User: The target is an AsnC family transcriptional regulator from Gammaproteobacteria, perhaps one domain of it, and the binder is a 63-residue minibinder. Here are the two sequences.
Target: MSGVSAVVLIKAETGLVNELAQQLARLPGVTEVFSVAGRYDLVALVRVRENEDLAEVISHQIRKLEGVIGTETLIAFRVYTKEQLAAVVDVD
Starting design: SKKERLFEKHDEFRAAYANYMANRDTKDGSRALLALGFAALDLRDEAAKFGLTDEELGIPSIQ

A model of the two together, with the target as the first chain:
């Protein structure tokens, strides 16, 4: 029915960023790839049918590509209220 | 202050989430999703100073 979207943050070996970006764009479920600056080198936007497909397949396939130093995938965003956040912080 | 910075980043994350949900099926959906991801990272960075996990912030991730 509706798909699942995720942001995959990728740190790449120097000199392989452009090549890696092209390989990422060919993977099933990867809809866009961005070259970024900062603590990560690339961001892949992913859309799949089910959460299990996202976590298991796309993250693992990306990690096997030449030049991937590290990845992190953000999924299933849930937005808490200010009151919920305050309750957690104030306990400390 | 650390609390002010944390709540500031949380507000930015909530705004980015709302923008993504409003635009997810438009041509702006990809840009909105990218912005949401970075807002989540900013929030995580500030929250780490308080020992908070991604799950406590509503940004579950997979390694």
């Amino acid at each position: 029915m509706s798909g699942v979207s995720a942001v995959v943050l990728i740190k790449a070996e120097t000199g392989l960023v452009n090549e890696l970006a092209q390989q990422l764009a060919r993977l099933p479920g990867v809809t866009e790839v961005f070259s970024v600056a900062g603590r990560y080198d690339l961001v892949a936007l992913v859309r799949v049918r089910e959460n299990e497909d996202l976590a298991e397949v796309i993250s693992h396939q990306i990690r096997k590509l030449e030049g991937v130093i590290g990845t992190e995938t953000l999924i299933a965003f849930r937005v808490y209220t200010k009151e919920q956040l305050a309750a957690v912080v104030d306990v400390d | 202050s650390k609390k002010e910075r944390l709540f500031e980043k949380h507000d930015e994350f909530r705004a980015a989430y709302a923008n993504y949900m409003a635009n997810r099926d438009t041509k702006d959906g990809s840009r909105a999703l990218l912005a949401l991801g970075f807002a989540a990272l900013d929030l995580r960075d500030e929250a780490a100073k308080f020992g908070l996990t991604d799950e406590e912030l509503g940004i579950p991730s997979i390694q």
How does the starting design sit?

Reply: Two binder helices and a C-terminal strand cover the site. On helix 1, Phe7 packs against target Lys82, Leu85 and Ala86, while Phe13 and Tyr17 lie on target Phe77 and Val79. On helix 2, Leu33, Leu34, Phe38 and Leu41 cover a greasy patch that includes target Val7, Leu9, Phe34 and Val43, and Arg44 and Asp45 form salt bridges with target Glu72 and Arg39. The binder's final strand pairs with the target strand around Thr73 and Ile75. These structures, and every binding change we discuss, are a computational model's predictions; nobody has observed them in an experiment.

User: Start with F38Y + A40V + E55D. Does this variant weaken binding?

Reply: Yes, it is predicted to, so the starting design remains the incumbent. Phe38 packs on target Val36 and Val43, Ala40 lightly touches Leu74 and Phe77, and Glu55 grazes Tyr80. The model can't place the variant reliably, so its new contacts are unknown. One possible reason is that Tyr38 brings a polar hydroxyl to a greasy pocket, but the three substitutions can't be separated.

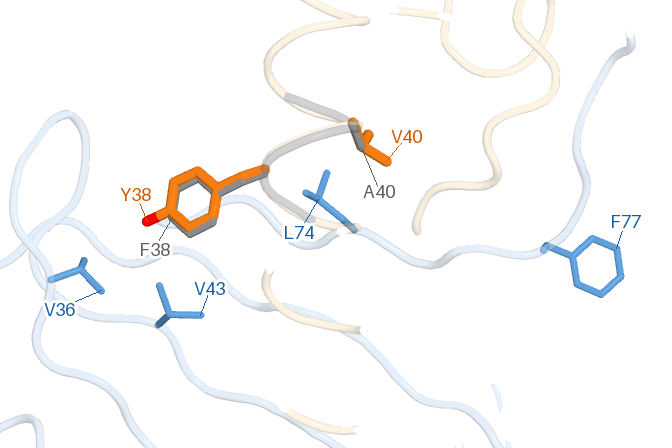
F38Y and A40V near target Val36, Val43, Leu74 and Phe77, with the old side chains gray, the new ones orange and the target's residues blue. Only one of the repeated predictions is pictured each time, with dashes for its possible hydrogen bonds; the text follows the consensus of the predictions, so the two can differ.

User: Next, F7M + R14A + R44Y on the same starting design. Determine whether binding rises.

Reply: No, it is predicted to fall, and the incumbent stays. Phe7 covers target Lys82, Leu85 and Ala86, Arg14 lies on Val79, and Arg44 pairs with Glu72. The variant's pose is too uncertain to read. The clearest likely cost is charge: tyrosine can't replace arginine's salt bridge to an acidic residue.

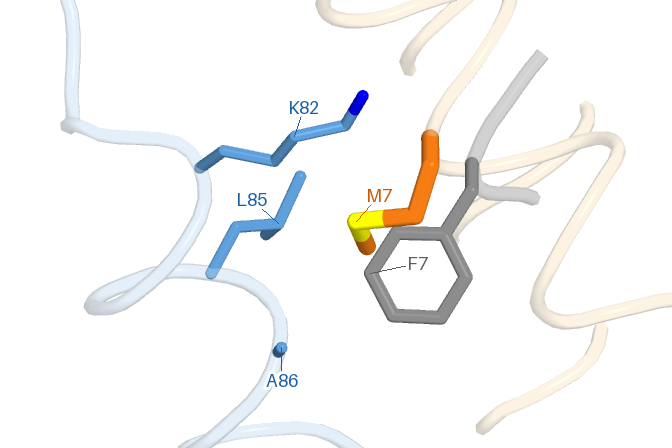
F7M beside target Lys82, Leu85 and Ala86.

User: Is R14V + E56Y + G58W deleterious to binding of the target?

Reply: Yes, the prediction is deleterious, and nothing is carried forward. In the incumbent, Arg14 packs on target Val79, Glu56 brushes Tyr80 and Val88, and Gly58 pairs backbone to backbone with Arg78. No trustworthy placement emerges for the variant. Tryptophan's bulk may be hard to fit where glycine runs so close to the target, though the other two changes could matter as well.

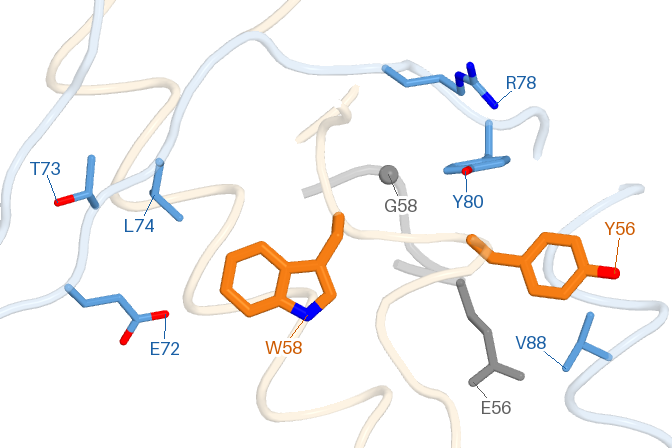
G58W and E56Y near target Glu72, Thr73, Leu74, Arg78, Tyr80 and Val88.

User: Does H10K + F50I + E56H weaken binding?

Reply: Yes, by the model's estimate, so the starting design is still the incumbent. His10 hydrogen-bonds to the backbone of target Tyr80 and packs on Leu85, while Phe50 packs on Val89 and Glu56 makes only light contact. The variant's own interface is unresolved. Lys10 would put a positive charge near target Lys82, which may be part of the problem.

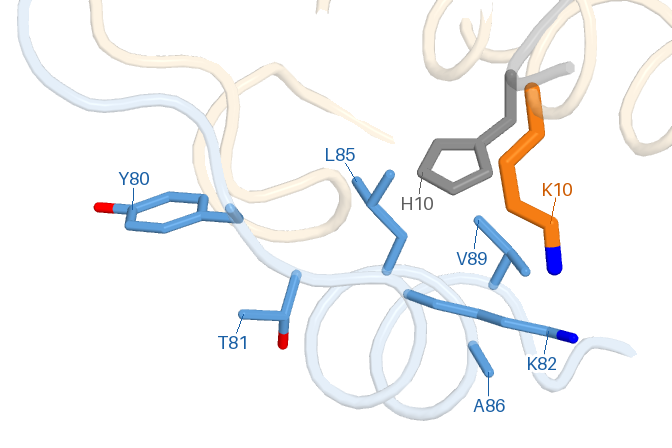
H10K near target Tyr80, Thr81, Lys82, Leu85, Ala86 and Val89.

User: Now L6Q + S30R + I62M. Determine whether binding rises.

Reply: No, it is expected to fall, and the incumbent is unchanged. Leu6 packs on target Val89, Ser30 hydrogen-bonds to Glu32, and Ile62 packs on Ala55 while its backbone pairs with Thr73. The model gives no dependable view of the replacements. Gln6 probably suits greasy Val89 less well than leucine does, but that can't be isolated here.

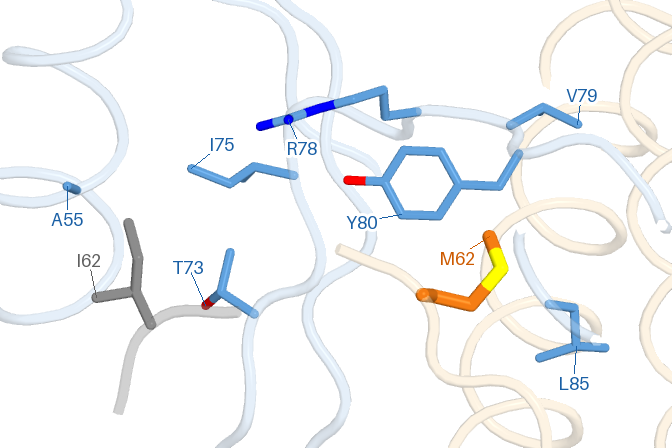
I62M laid onto the earlier design's pose, near target Ala55, Thr73, Ile75, Arg78, Val79, Tyr80 and Leu85.

User: Is Y20Q + L33F + F38Y deleterious?

Reply: Yes, it is predicted to be deleterious, so the incumbent holds. Tyr20 hydrogen-bonds to target Ser5, Leu33 packs on Val7 and Leu45, and Phe38 again covers Val36 and Val43. How the new side chains would sit is unclear. Phe33 is larger than leucine and may crowd its pocket; F38Y also recurs from the first variant, and neither test shows its effect alone.

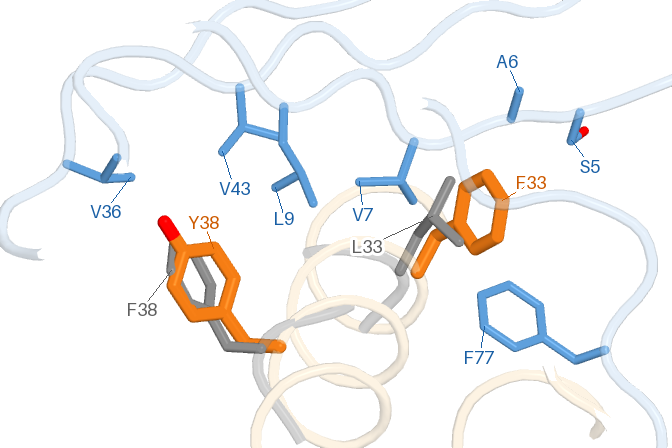
L33F and F38Y near target Ser5, Ala6, Val7, Leu9, Val36, Val43 and Phe77.

User: Does F50Y + E56L + G58E weaken binding?

Reply: Yes, that is the prediction, and the starting design stays in place. The incumbent has Phe50 on target Val89, Glu56 at the edge near Tyr80 and Val88, and Gly58 in its backbone pairing with Arg78. The variant can't be positioned with confidence. Glu58 is again much bulkier than glycine, which may disturb that close stretch.

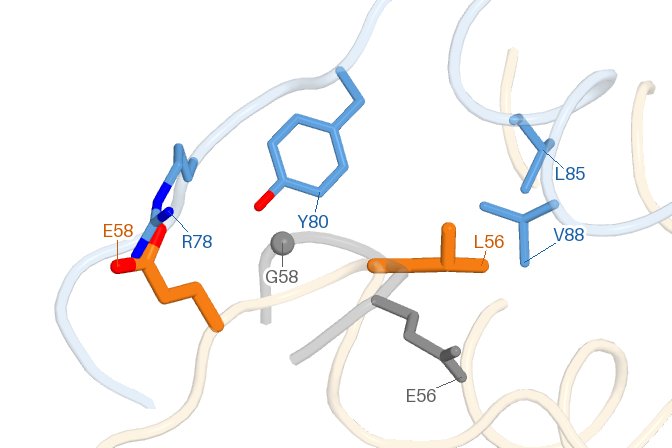
G58E and E56L laid onto the earlier design's pose, near target Arg78, Tyr80, Leu85 and Val88.

User: Take L33F + L41M + Q63L. Determine whether binding rises.

Reply: No, the model has it falling, and no substitution is kept. Leu33 packs on target Val7 and Leu45, Leu41 on Leu9, Tyr40 and Leu74, and Gln63 hydrogen-bonds to Glu72 as well as through its backbone to Arg63. The variant's contacts remain undetermined. Leu63 can't make a side-chain hydrogen bond to Glu72, one plausible loss among three changes.

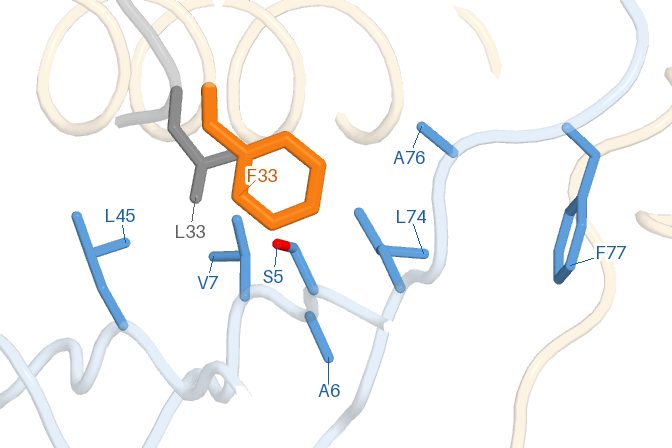
L33F near target Ser5, Ala6, Val7, Leu45, Leu74, Ala76 and Phe77.

User: Is G37A + L57V deleterious to binding of the target?

Reply: No; it is predicted to be advantageous, and this variant becomes the incumbent. Gly37 only skims target Val7 and Leu74, whereas Ala37 packs on Val7. Leu57 lightly touches Arg78, Tyr80 and Leu85, and Val57 packs on Leu85. Small greasy side chains probably suit both spots, although Leu41 loses its packing on Leu74 and Phe50 loses Val89. The gain belongs to the pair.

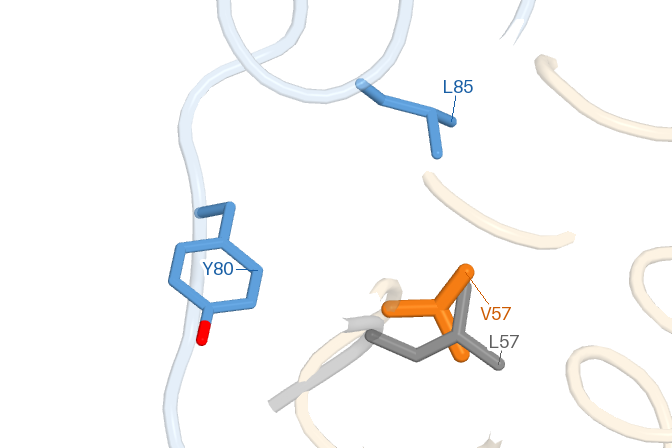
L57V near target Tyr80 and Leu85.

User: On that new incumbent, does L36V + I59Q weaken binding?

Reply: Yes, it is predicted to, so the incumbent with Ala37 and Val57 stays. Val36 still packs on target Phe77, as Leu36 does. Ile59 also packs on Phe77, but Gln59 merely grazes Arg78. Swapping a greasy side chain for a polar one beside an aromatic ring is a likely cost. Tyr20's hydrogen bond to Ser5 disappears too.

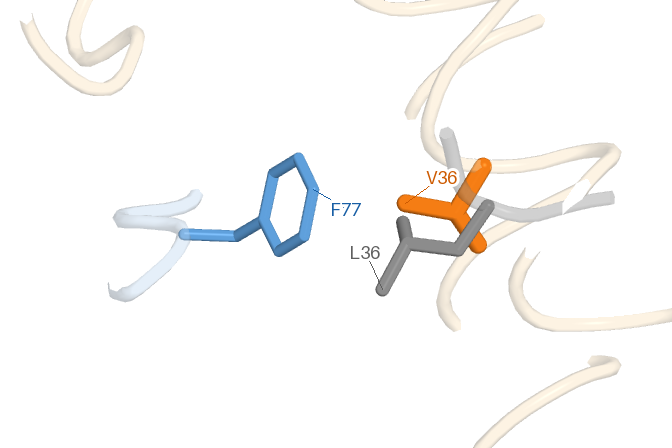
L36V beside target Phe77.

User: Determine whether binding rises after F7Q + L41V.

Reply: No, it is predicted to fall, and the incumbent is retained. Phe7 packs on target Leu85 and Ala86, while Gln7 finds no steady partner. Leu41 packs on Leu9 and Tyr40, and Val41 makes only light contact there. Both replacements probably cover the greasy surface less well, one being polar and the other smaller.

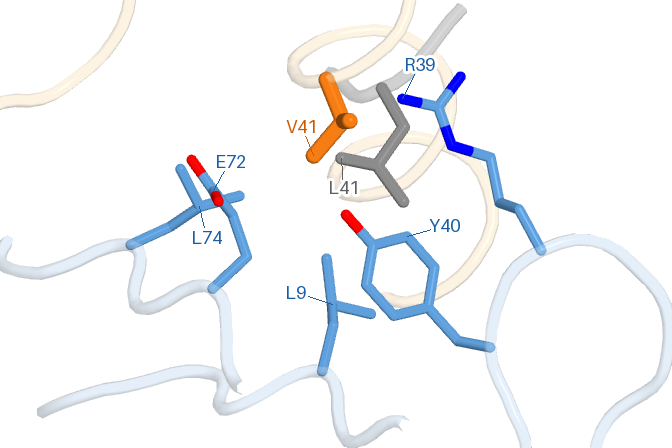
L41V near target Leu9, Arg39, Tyr40, Glu72 and Leu74.

User: Is H10F + A35S + P60T deleterious?

Reply: No; the model rates it advantageous, and all three substitutions are carried forward. His10 packs on target Tyr80 and Leu85; Phe10 keeps both and adds Thr81 and Lys82. Thr60 forms backbone hydrogen bonds with Ile75 and Ala76 and packs on both, where Pro60 only packs on Ala76. Residue 35 has no steady target contact either way. A larger aromatic surface at 10 may help, but the contributions aren't separated, and Tyr20 loses its bond to Ser5.

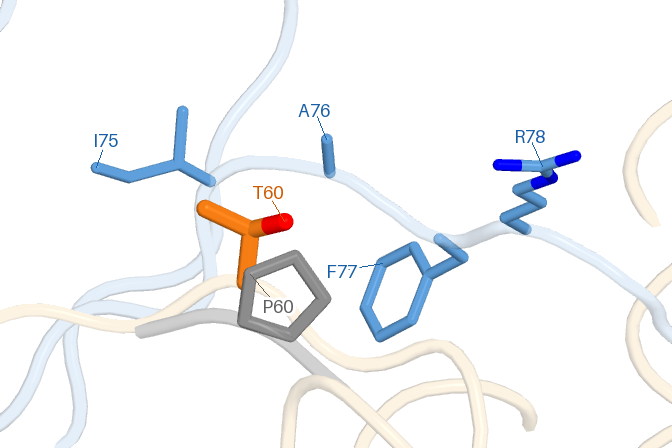
P60T near target Ile75, Ala76, Phe77 and Arg78.

User: With those in place, does A47G + E56Q + S61A weaken binding?

Reply: No, it is predicted to strengthen it, and this becomes the incumbent. Residue 47 has no steady target contact before or after. Gln56 still touches lightly, now reaching target Leu85 and Val88 as well as Tyr80. Ser61 packs on Leu74, while Ala61 only brushes Glu72, Thr73 and Leu74. Removing Glu56's negative charge may help, but these contacts don't clearly explain the gain.

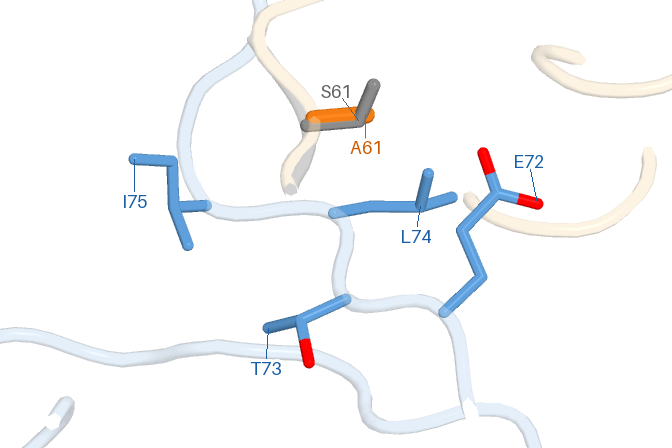
S61A near target Glu72, Thr73, Leu74 and Ile75.

User: Next is D45E + Q63Y. Determine whether binding rises.

Reply: No, it is predicted to fall, and the incumbent stays. Glu45 keeps Asp45's salt bridge with target Arg39. Tyr63 keeps the backbone hydrogen bond to Arg63 and even gains a hydrogen bond and packing on Glu72. The contacts therefore don't explain the drop, a reminder that more contacts needn't mean a better prediction.

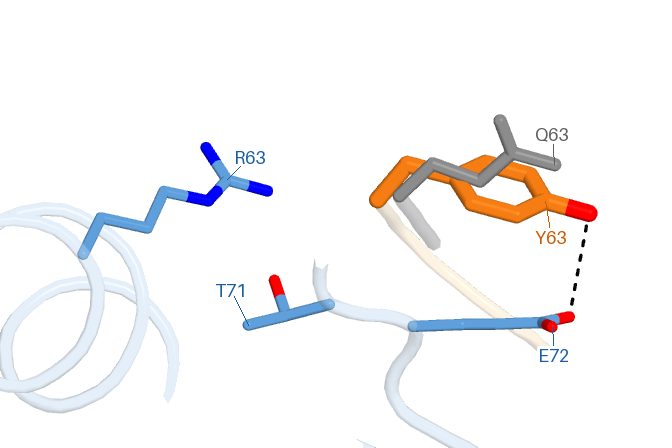
Q63Y near target Arg63, Thr71 and Glu72.

User: Is Y17H + I59V deleterious to binding?

Reply: No, the prediction is neutral, so the incumbent isn't replaced. His17 packs on target Phe77 and Val79 just as Tyr17 does, and Val59 keeps Ile59's light touch on Leu74 and Ala76. That fits the flat result: one ring replaces another, and one greasy side chain replaces another.

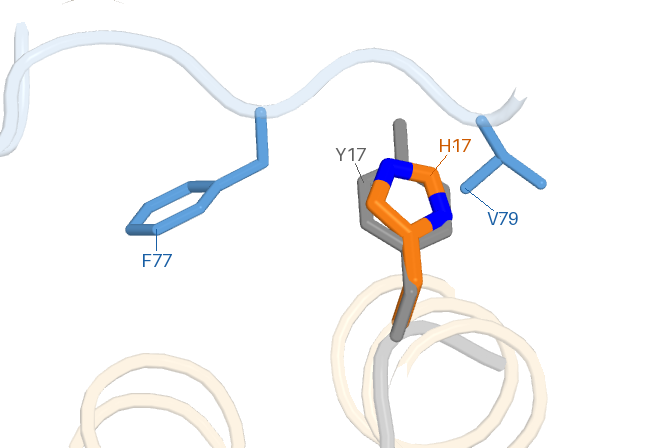
Y17H near target Phe77 and Val79.

User: And R14K + R31Y + E55G: does it weaken binding?

Reply: No, predicted binding looks unaffected, and the incumbent stands. Lys14 packs on target Val79 as Arg14 does, perhaps because it keeps the positive charge and a long side chain. Residue 31 has no steady target contact in either form, and position 55 keeps its backbone hydrogen bond to Tyr80.

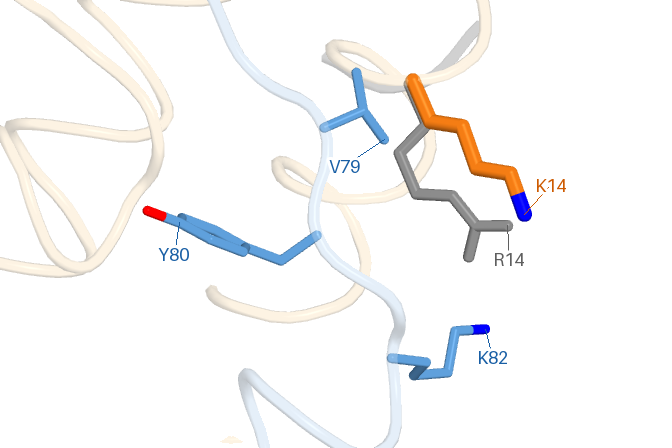
R14K near target Val79, Tyr80 and Lys82.

User: So which design ends up best?

Reply: The incumbent carrying G37A, L57V, H10F, A35S, P60T, A47G, E56Q and S61A, which is predicted to bind far better than the starting design.
Final design: SKKERLFEKFDEFRAAYANYMANRDTKDGSRALLSLAFAALDLRDEGAKFGLTDEQVGITAIQ

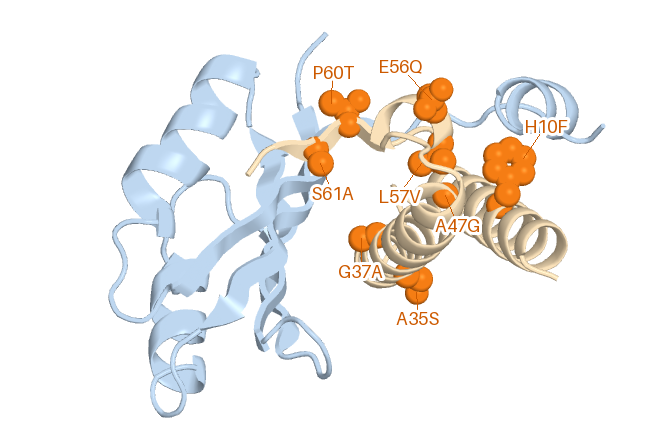
The whole final complex, with the target pale blue, the binder pale orange and the side chains that differ from the start shown as orange spheres.

User: What does this target want from a binder?

Reply: The predictions favor a greasy core with charges at its edge. On helix 1, position 7 seems to want phenylalanine against target Leu85 and Ala86, since variants with methionine or glutamine there fare worse. Position 10 appears to favor an aromatic ring over lysine, and position 17 accepts tyrosine or histidine. Position 14 tolerates arginine or lysine, while variants with alanine or valine there lose.

On helix 2, the safest choices are leucine at 33 and 41, alanine at 37 and phenylalanine at 38 and 50. Arg44 and Asp45 match target Glu72 and Arg39 in charge.

Along the last stretch, keep glycine at 58, a greasy residue at 59, and threonine at 60, where the backbone pairs with the target strand. Avoid bulk at 58, polar side chains against the greasy patches, and lost charge partners. Most of these substitutions were tested in groups, so each lesson is a lead to test singly, not a settled rule.